Engineer: The target is an Actinomycetes enoyl-CoA hydratase/carnithine racemase: MQGHAIGAGFQLALNCDMRVLADDARFSMAEVTLGLVPDLGGTKRLTELVGPSRALEICVTGRRMAADEADRIGLATAVVPRAELDGAVADLAAAVLAADGGAVAEIKALLVGAPQRSYAEQDRAEREAQTRRLSDLLGSGE

The starting minibinder has 66 residues: SFSRLEKVVDEMNDEDVKKLMQFALIFGQALYELLAQGNEKEAEEIEKVLEKYMKKVEKVREKEAN

Structure prediction before any mutation:
């Protein structure tokens, strides 16, 4: 990410699948400084990523956070020098495009749904997803 | 400058768009907002790339709707 993510932008970034940060990026969940709450889905996602204690501190202080801290606490997929941001994002997009689209979609669904599932439920979801992938590859290989 | 990302977008065919659209639409919107918090020139550059991408998305959506 380039520049400064404040409030709404930070919440939208938290709801993305991945976050590539520039090393000079700054973040704040600043809604509290206006007497407001983060209401774009950021509180749940932040809690999932960093745990409720750290999420509380971030949300109630509204403090500015640097990219290296964001990385250490689990908010970043990668942190790169600002000059390399274009290439890093382009490389990630290219990697997604190189993969089988059905496989990528199933993988994302398994990962996004995992917190709502037990191990047994996740094992079953994995088997069902793989059955669909095998069916599509064998039945639609042409 | 976002010339590398622009090249990736320029080279996408309809199948590429469908693949990235399901995954990277959310990714692209968040990336746009975060990058646009930089300077005005960087915001204009990333906006141009995103507009190219969204035009391709619209063409794919029109084909699927019709």
């Amino acid at each position: 990410m380039q520049g400064h993510a404040i409030g709404a932008g930070f919440q939208l970034a938290l709801n993305c699948d991945m976050r590539v940060l520039a090393d000079d990026a700054r973040f704040s969940m600043a809604e509290v400084t206006l007497g407001l709450v983060p209401d774009l889905g950021g509180t749940k996602r932040l809690t999932e990523l960093v745990g409720p204690s750290r999420a509380l501190e971030i949300c109630v202080t509204g403090r500015r956070m640097a990219a290296d801290e964001a990385d250490r606490i689990g908010l970043a997929t990668a942190v790169v020098p600002r000059a390399e941001l274009d290439g890093a994002v382009a490389d990630l997009a290219a990697a997604v495009l190189a993969a089988d689209g059905g496989a990528v979609a199933e993988i994302k669904a398994l990962l996004v749904g995992a917190p709502q599932r037990s191990y047994a439920e996740q094992d079953r979801a994995e088997r069902e997803a793989q059955t669909r992938r095998l069916s599509d590859l064998l039945g639609s290989g042409e | 400058s976002f010339s590398r990302l622009e090249k990736v977008v320029d080279e996408m065919n309809d199948e590429d768009v469908k693949k990235l659209m399901q995954f990277a639409l959310i990714f692209g919107q968040a990336l746009y907002e975060l990058l646009a918090q930089g300077n005005e020139k960087e915001a204009e550059e990333i906006e141009k790339v995103l507009e190219k991408y969204m035009k391709k998305v619209e063409k794919v959506r029109e084909k699927e709707a019709n």

Where does it sit?

Analyst: Mainly along the target's helical stretch from R82 to L97, and beside its D17 and M18. All structures and binding effects here are computed predictions, not laboratory measurements.

Engineer: Tell me what E33->T + Q37->S does to affinity.

Analyst: It raises predicted affinity, and this becomes the working design. In binder helix 3, T33 now grazes target L85, while position 37 trades a light touch on target Q2 for G3 and R82. Binder Q22 also gains packing against target A105, but these modest changes hardly explain the improvement.

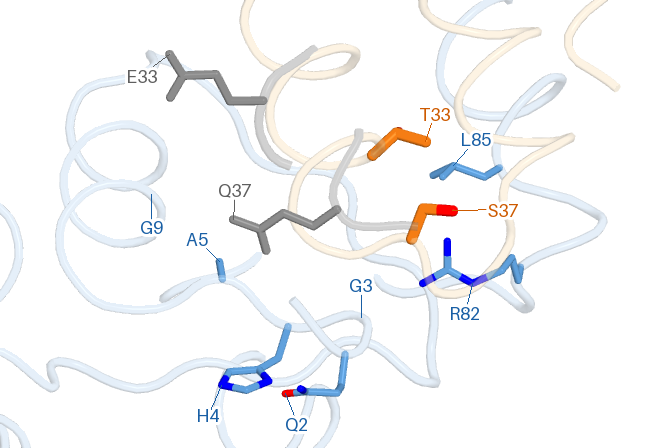
E33->T + Q37->S near target G3, R82 and L85, with old side chains gray, new ones orange and target residues blue. The close-ups each come from a single predicted structure, whose polar contacts are dashed; the text counts only contacts that most of the models share.

Engineer: My colleague thinks V8->Y + K19->I binds more poorly. Is that true?

Analyst: Yes, far more poorly in the prediction. In helix 1, Y8 reaches target A93, A94 and L97 instead of A90. In helix 2, isoleucine cannot make lysine's hydrogen bonds to the target backbone at L97 and A99, a plausible cost.

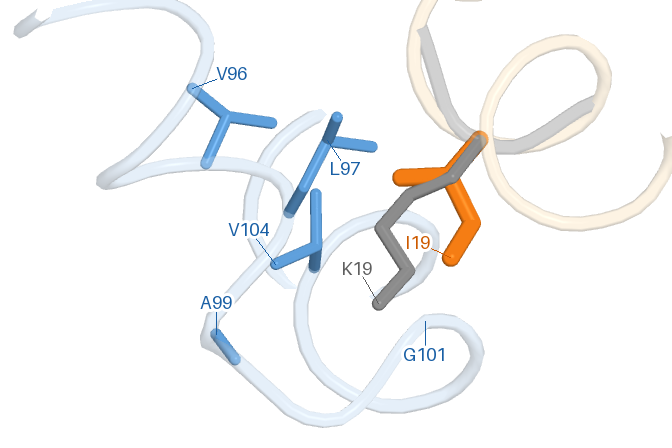
K19->I beside target L97, A99 and G101.

Engineer: Is S1->N + L20->W likely to harm binding?

Analyst: Yes, severe harm is predicted. Position 1 still only brushes target D86. Binder L20 nestles against target A93, V96 and L97; tryptophan loses V96 and the binder shifts, suggesting the ring is too bulky.

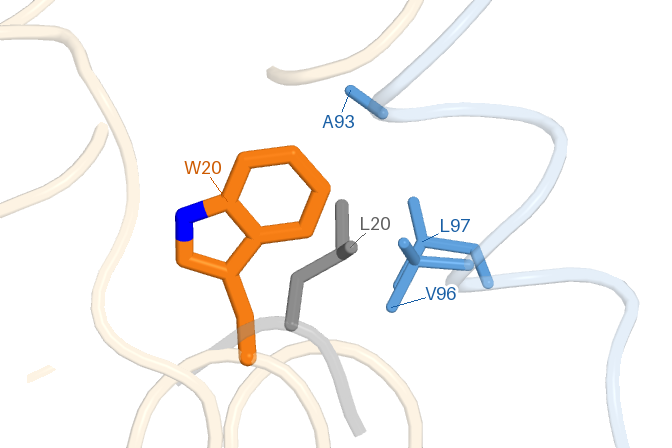
L20->W beside target A93, V96 and L97.

Engineer: How does V8->W + Y32->V alter recognition?

Analyst: Predicted recognition worsens greatly. Binder V8 rests on target A90, and binder Y32 on target A13. Enlarging one and shrinking the other may spoil both fits, but the variant has no reliable placement to inspect.

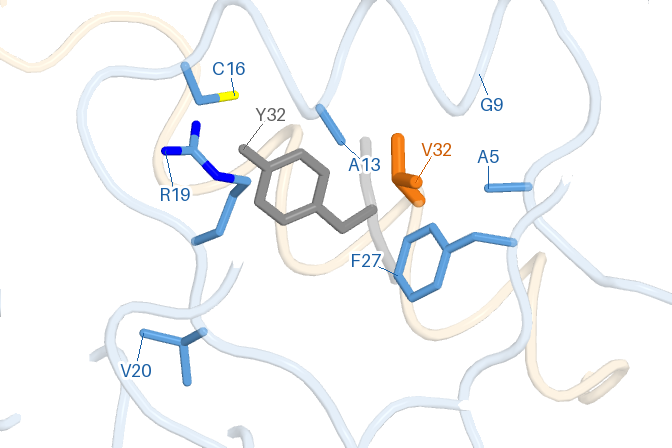
Y32->V near target G9, A13 and C16.

Engineer: With R4->E + E42->A, would the binder hold on more firmly?

Analyst: No, less firmly, as modelled. Binder R4 and E42 lose their salt bridges to target D91 and R82, respectively. E4 also puts negative charge near target D86 and D91, and that repulsion may contribute to the binder's shifted position.

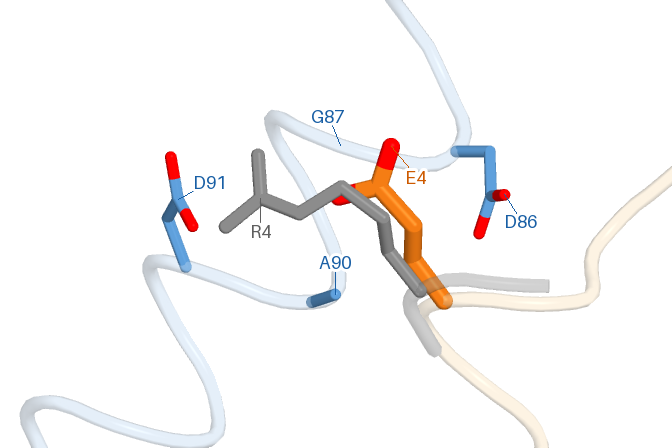
R4->E beside target D86 and D91.

Engineer: What does R4->P + Q22->F do to affinity?

Analyst: It lowers predicted affinity sharply, leaving no trustworthy bound arrangement. Proline lacks both the charge that pairs with target D91 and the backbone NH that could bond to D86. Phenylalanine's effect beside target A105 cannot be separated out.

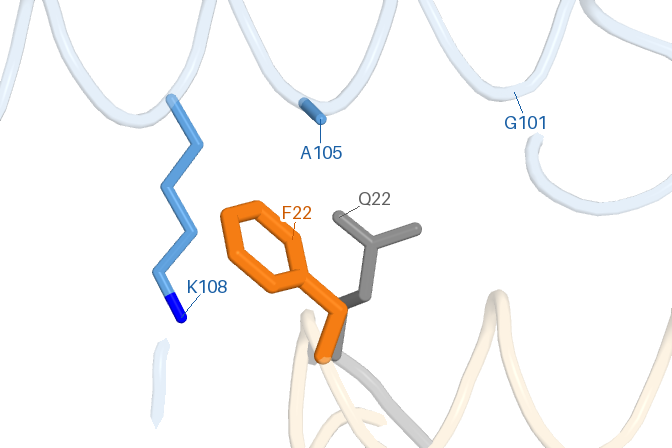
Q22->F beside target G101, A105 and K108.

Engineer: Does L20->V + Q22->Y weaken binding, as my colleague suspects?

Analyst: Yes, computed binding is much weaker. The shorter V20 keeps target L97 but loses A93 and V96. Y22 retains the backbone hydrogen bond to target K108 but leaves A105, so helix 2 loses packing at both positions.

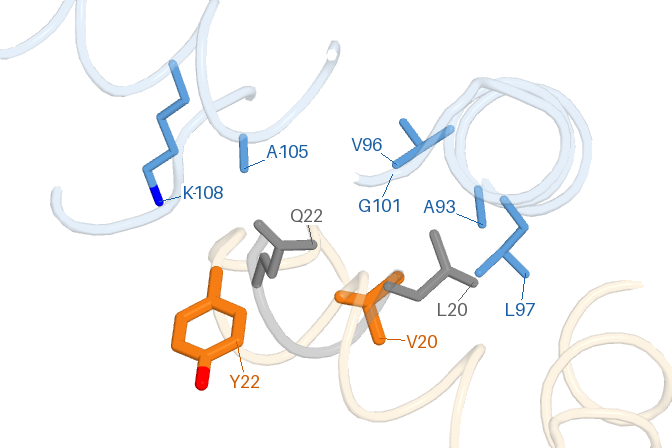
L20->V + Q22->Y near target V96, L97, A105 and K108.

Engineer: Is L35->W + S37->Y likely to be harmful?

Analyst: Yes, it is expected to hurt. Binder L35 lies against target G9, whereas tryptophan finds no lasting partner, and Y37 only skims target D24 and R82. Helix 3 apparently gains bulk without useful packing.

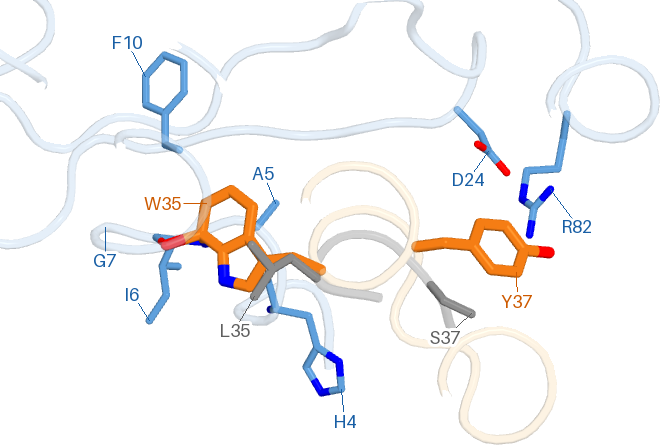
L35->W + S37->Y near target F10, D24 and R82.

Engineer: How does F2->H + M12->K change recognition?

Analyst: It becomes far worse in the prediction, with no dependable docking. These loop positions normally cover target D86 and L97, respectively. Lysine's charge may suit the nonpolar leucine poorly, though either mutation could be responsible.

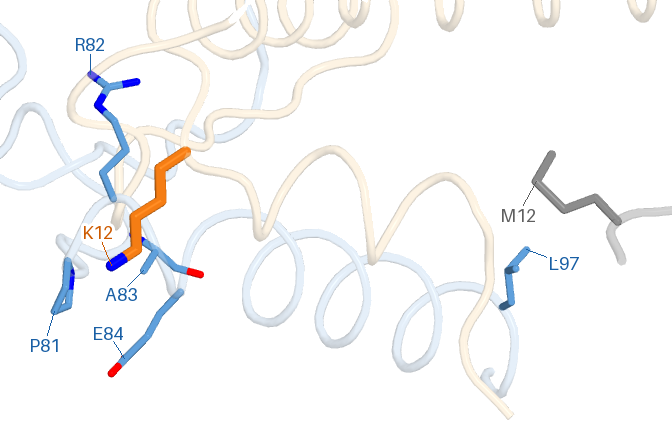
M12->K, overlaid on the working design's pose, with target R82 and L97.

Engineer: Would Q22->R + F23->V give a firmer hold?

Analyst: No, a looser one is predicted. R22 keeps the backbone hydrogen bond to target K108 and trades packing on A105 for a bond to the G101 backbone. Binder F23 spans target D17, M18, V96, V104 and K108, whereas the smaller valine reaches only V96, a likely cost. Elsewhere, binder T33 gains target L21, while binder Q29 loses its hydrogen bond to target V20.

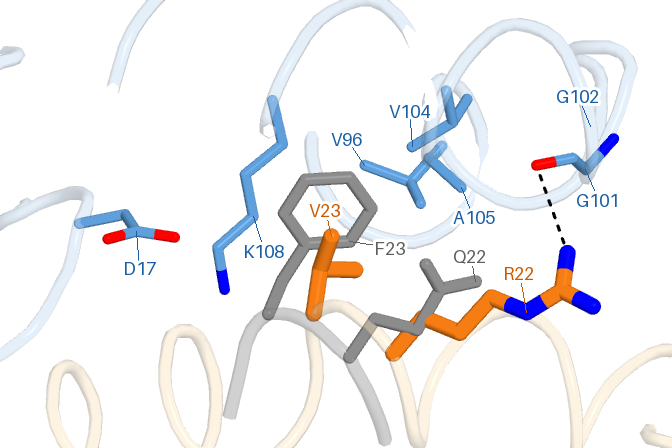
Q22->R + F23->V near target D17, V96, G101 and K108.

Engineer: Tell me what F2->P + K19->G does to affinity.

Analyst: Predicted affinity falls steeply, and the placement is uncertain. Proline removes the aromatic ring lying against target D86. Glycine removes the side chain bonding to target L97 and A99, and may also destabilise helix 2.

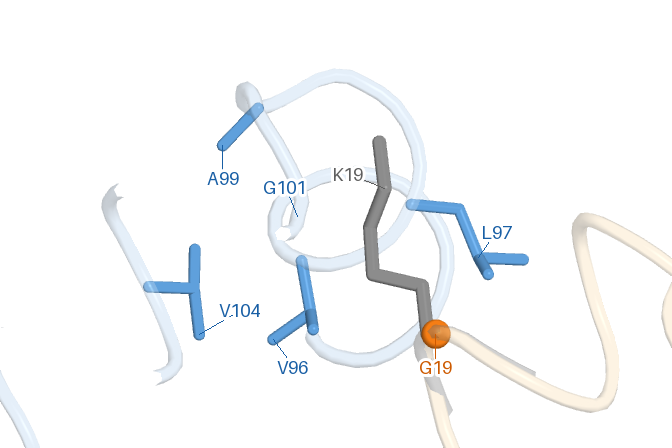
K19->G beside target V96, L97, A99 and G101.

Engineer: My colleague expects poorer binding from F2->N + D16->H + L20->S. Do you agree?

Analyst: Yes, predicted binding is far poorer. N2 lets go of target D86, and binder S3 loses its hydrogen bond there. H16 still meets target L97, but small, polar S20 scarcely reaches it, probably leaving the hydrophobic patch poorly covered.

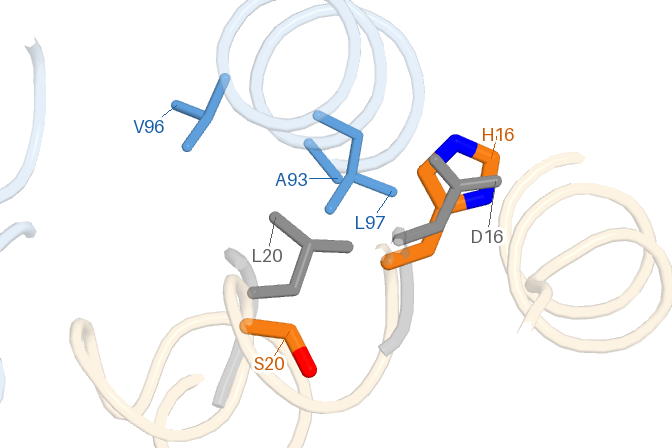
D16->H + L20->S beside target A93, V96 and L97.

Engineer: Is L20->F + L35->Y likely to do harm?

Analyst: Yes, that is the prediction. F20 keeps leucine's partners, while Y35 loses target G9. Binder Y32 and T33 actually gain packing, so the contacts do not fully explain the decline.

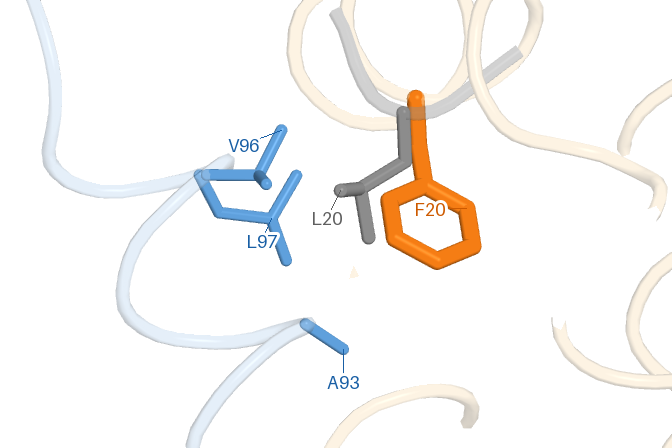
L20->F beside target A93, V96 and L97.

Engineer: How does A24->N + L25->G + L50->I affect recognition?

Analyst: Modelled recognition improves greatly, and this becomes the working design. Where alanine only brushes target D17, N24 makes backbone hydrogen bonds with it and rests against C16. G25 gives up target L92 and A93, but binder F27 picks up A93. Glycine's flexibility may let this loop settle against the target. I50 makes no stable contact, and no mutation is isolated.

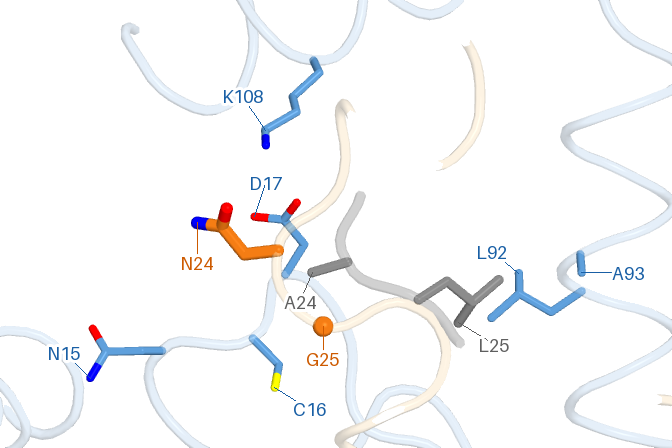
A24->N + L25->G near target C16, D17, L92 and A93.

Engineer: Would L20->F + T33->Y + A36->E hold the target more firmly?

Analyst: No, far less firmly, according to the prediction. F20 still covers its patch, but position 33 exchanges target L21 for A25, and E36 merely grazes target H4, R26 and R64. Binder F27 loses target A93, and binder Q29 and Y32 lose target C16, suggesting helix 3 sits less snugly.

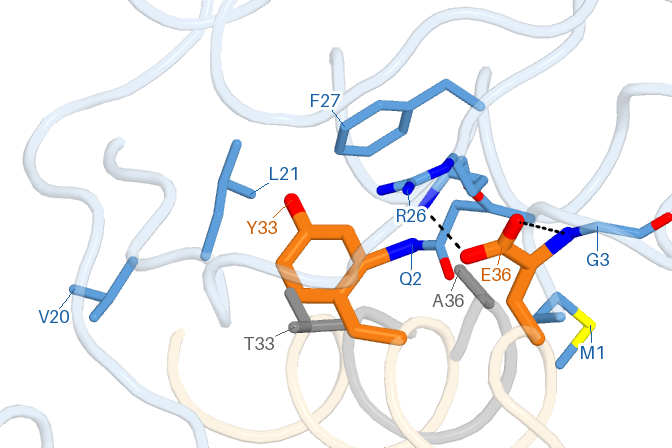
T33->Y + A36->E near target L21, R26 and F27.

Engineer: What does L5->I + Q22->L do to affinity?

Analyst: It raises computed affinity, and both mutations are kept. I5 adds packing on target D86 to that on V89 and A90. L22 adds target V104 alongside A105. Both retain their backbone hydrogen bonds, and the added packing plausibly outweighs binder N24 losing target C16.

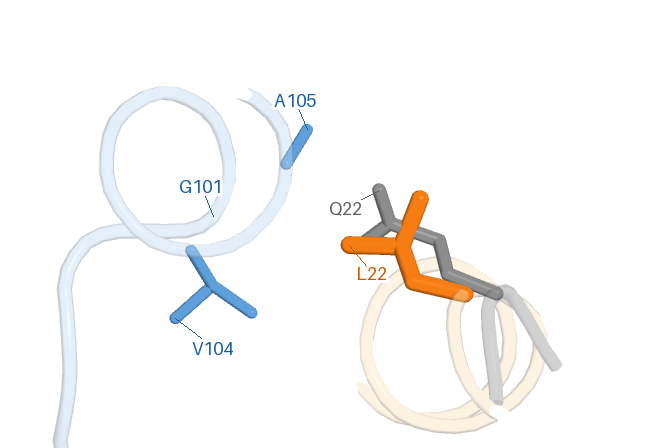
Q22->L beside target G101, V104 and A105.

Engineer: Which design is best overall?

Analyst: The one carrying L5->I + Q22->L + A24->N + L25->G + E33->T + Q37->S + L50->I, predicted to bind far better than the start: SFSRIEKVVDEMNDEDVKKLMLFNGIFGQALYTLLASGNEKEAEEIEKVIEKYMKKVEKVREKEAN

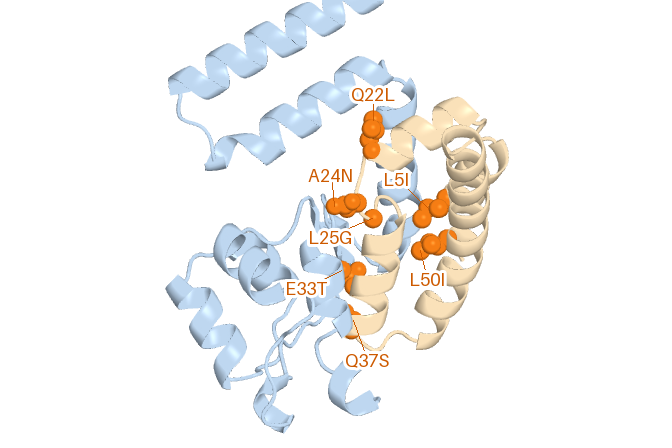
The final complex, with the target pale blue, the binder pale orange and side chains changed from the start as orange spheres.

Engineer: What does this target want from a binder?

Analyst: The predictions favor backbone hydrogen bonds from binder positions 3 to 5 to target D86, with positive R4 and negative E42 facing target D91 and R82. In helix 2, they favor K19 bonding to the target backbone and leucines at 20 and 22 covering nonpolar patches. They also favor a loop of aromatic F23, N24 and G25 beside target D17, and compact residues at binder positions 33, 36 and 37.

They disfavor acid or proline at 4, aromatics at 8, 22 or 35, and replacing F2, K19 or L20. Since the mutations come in groups, each single-position preference remains an inference.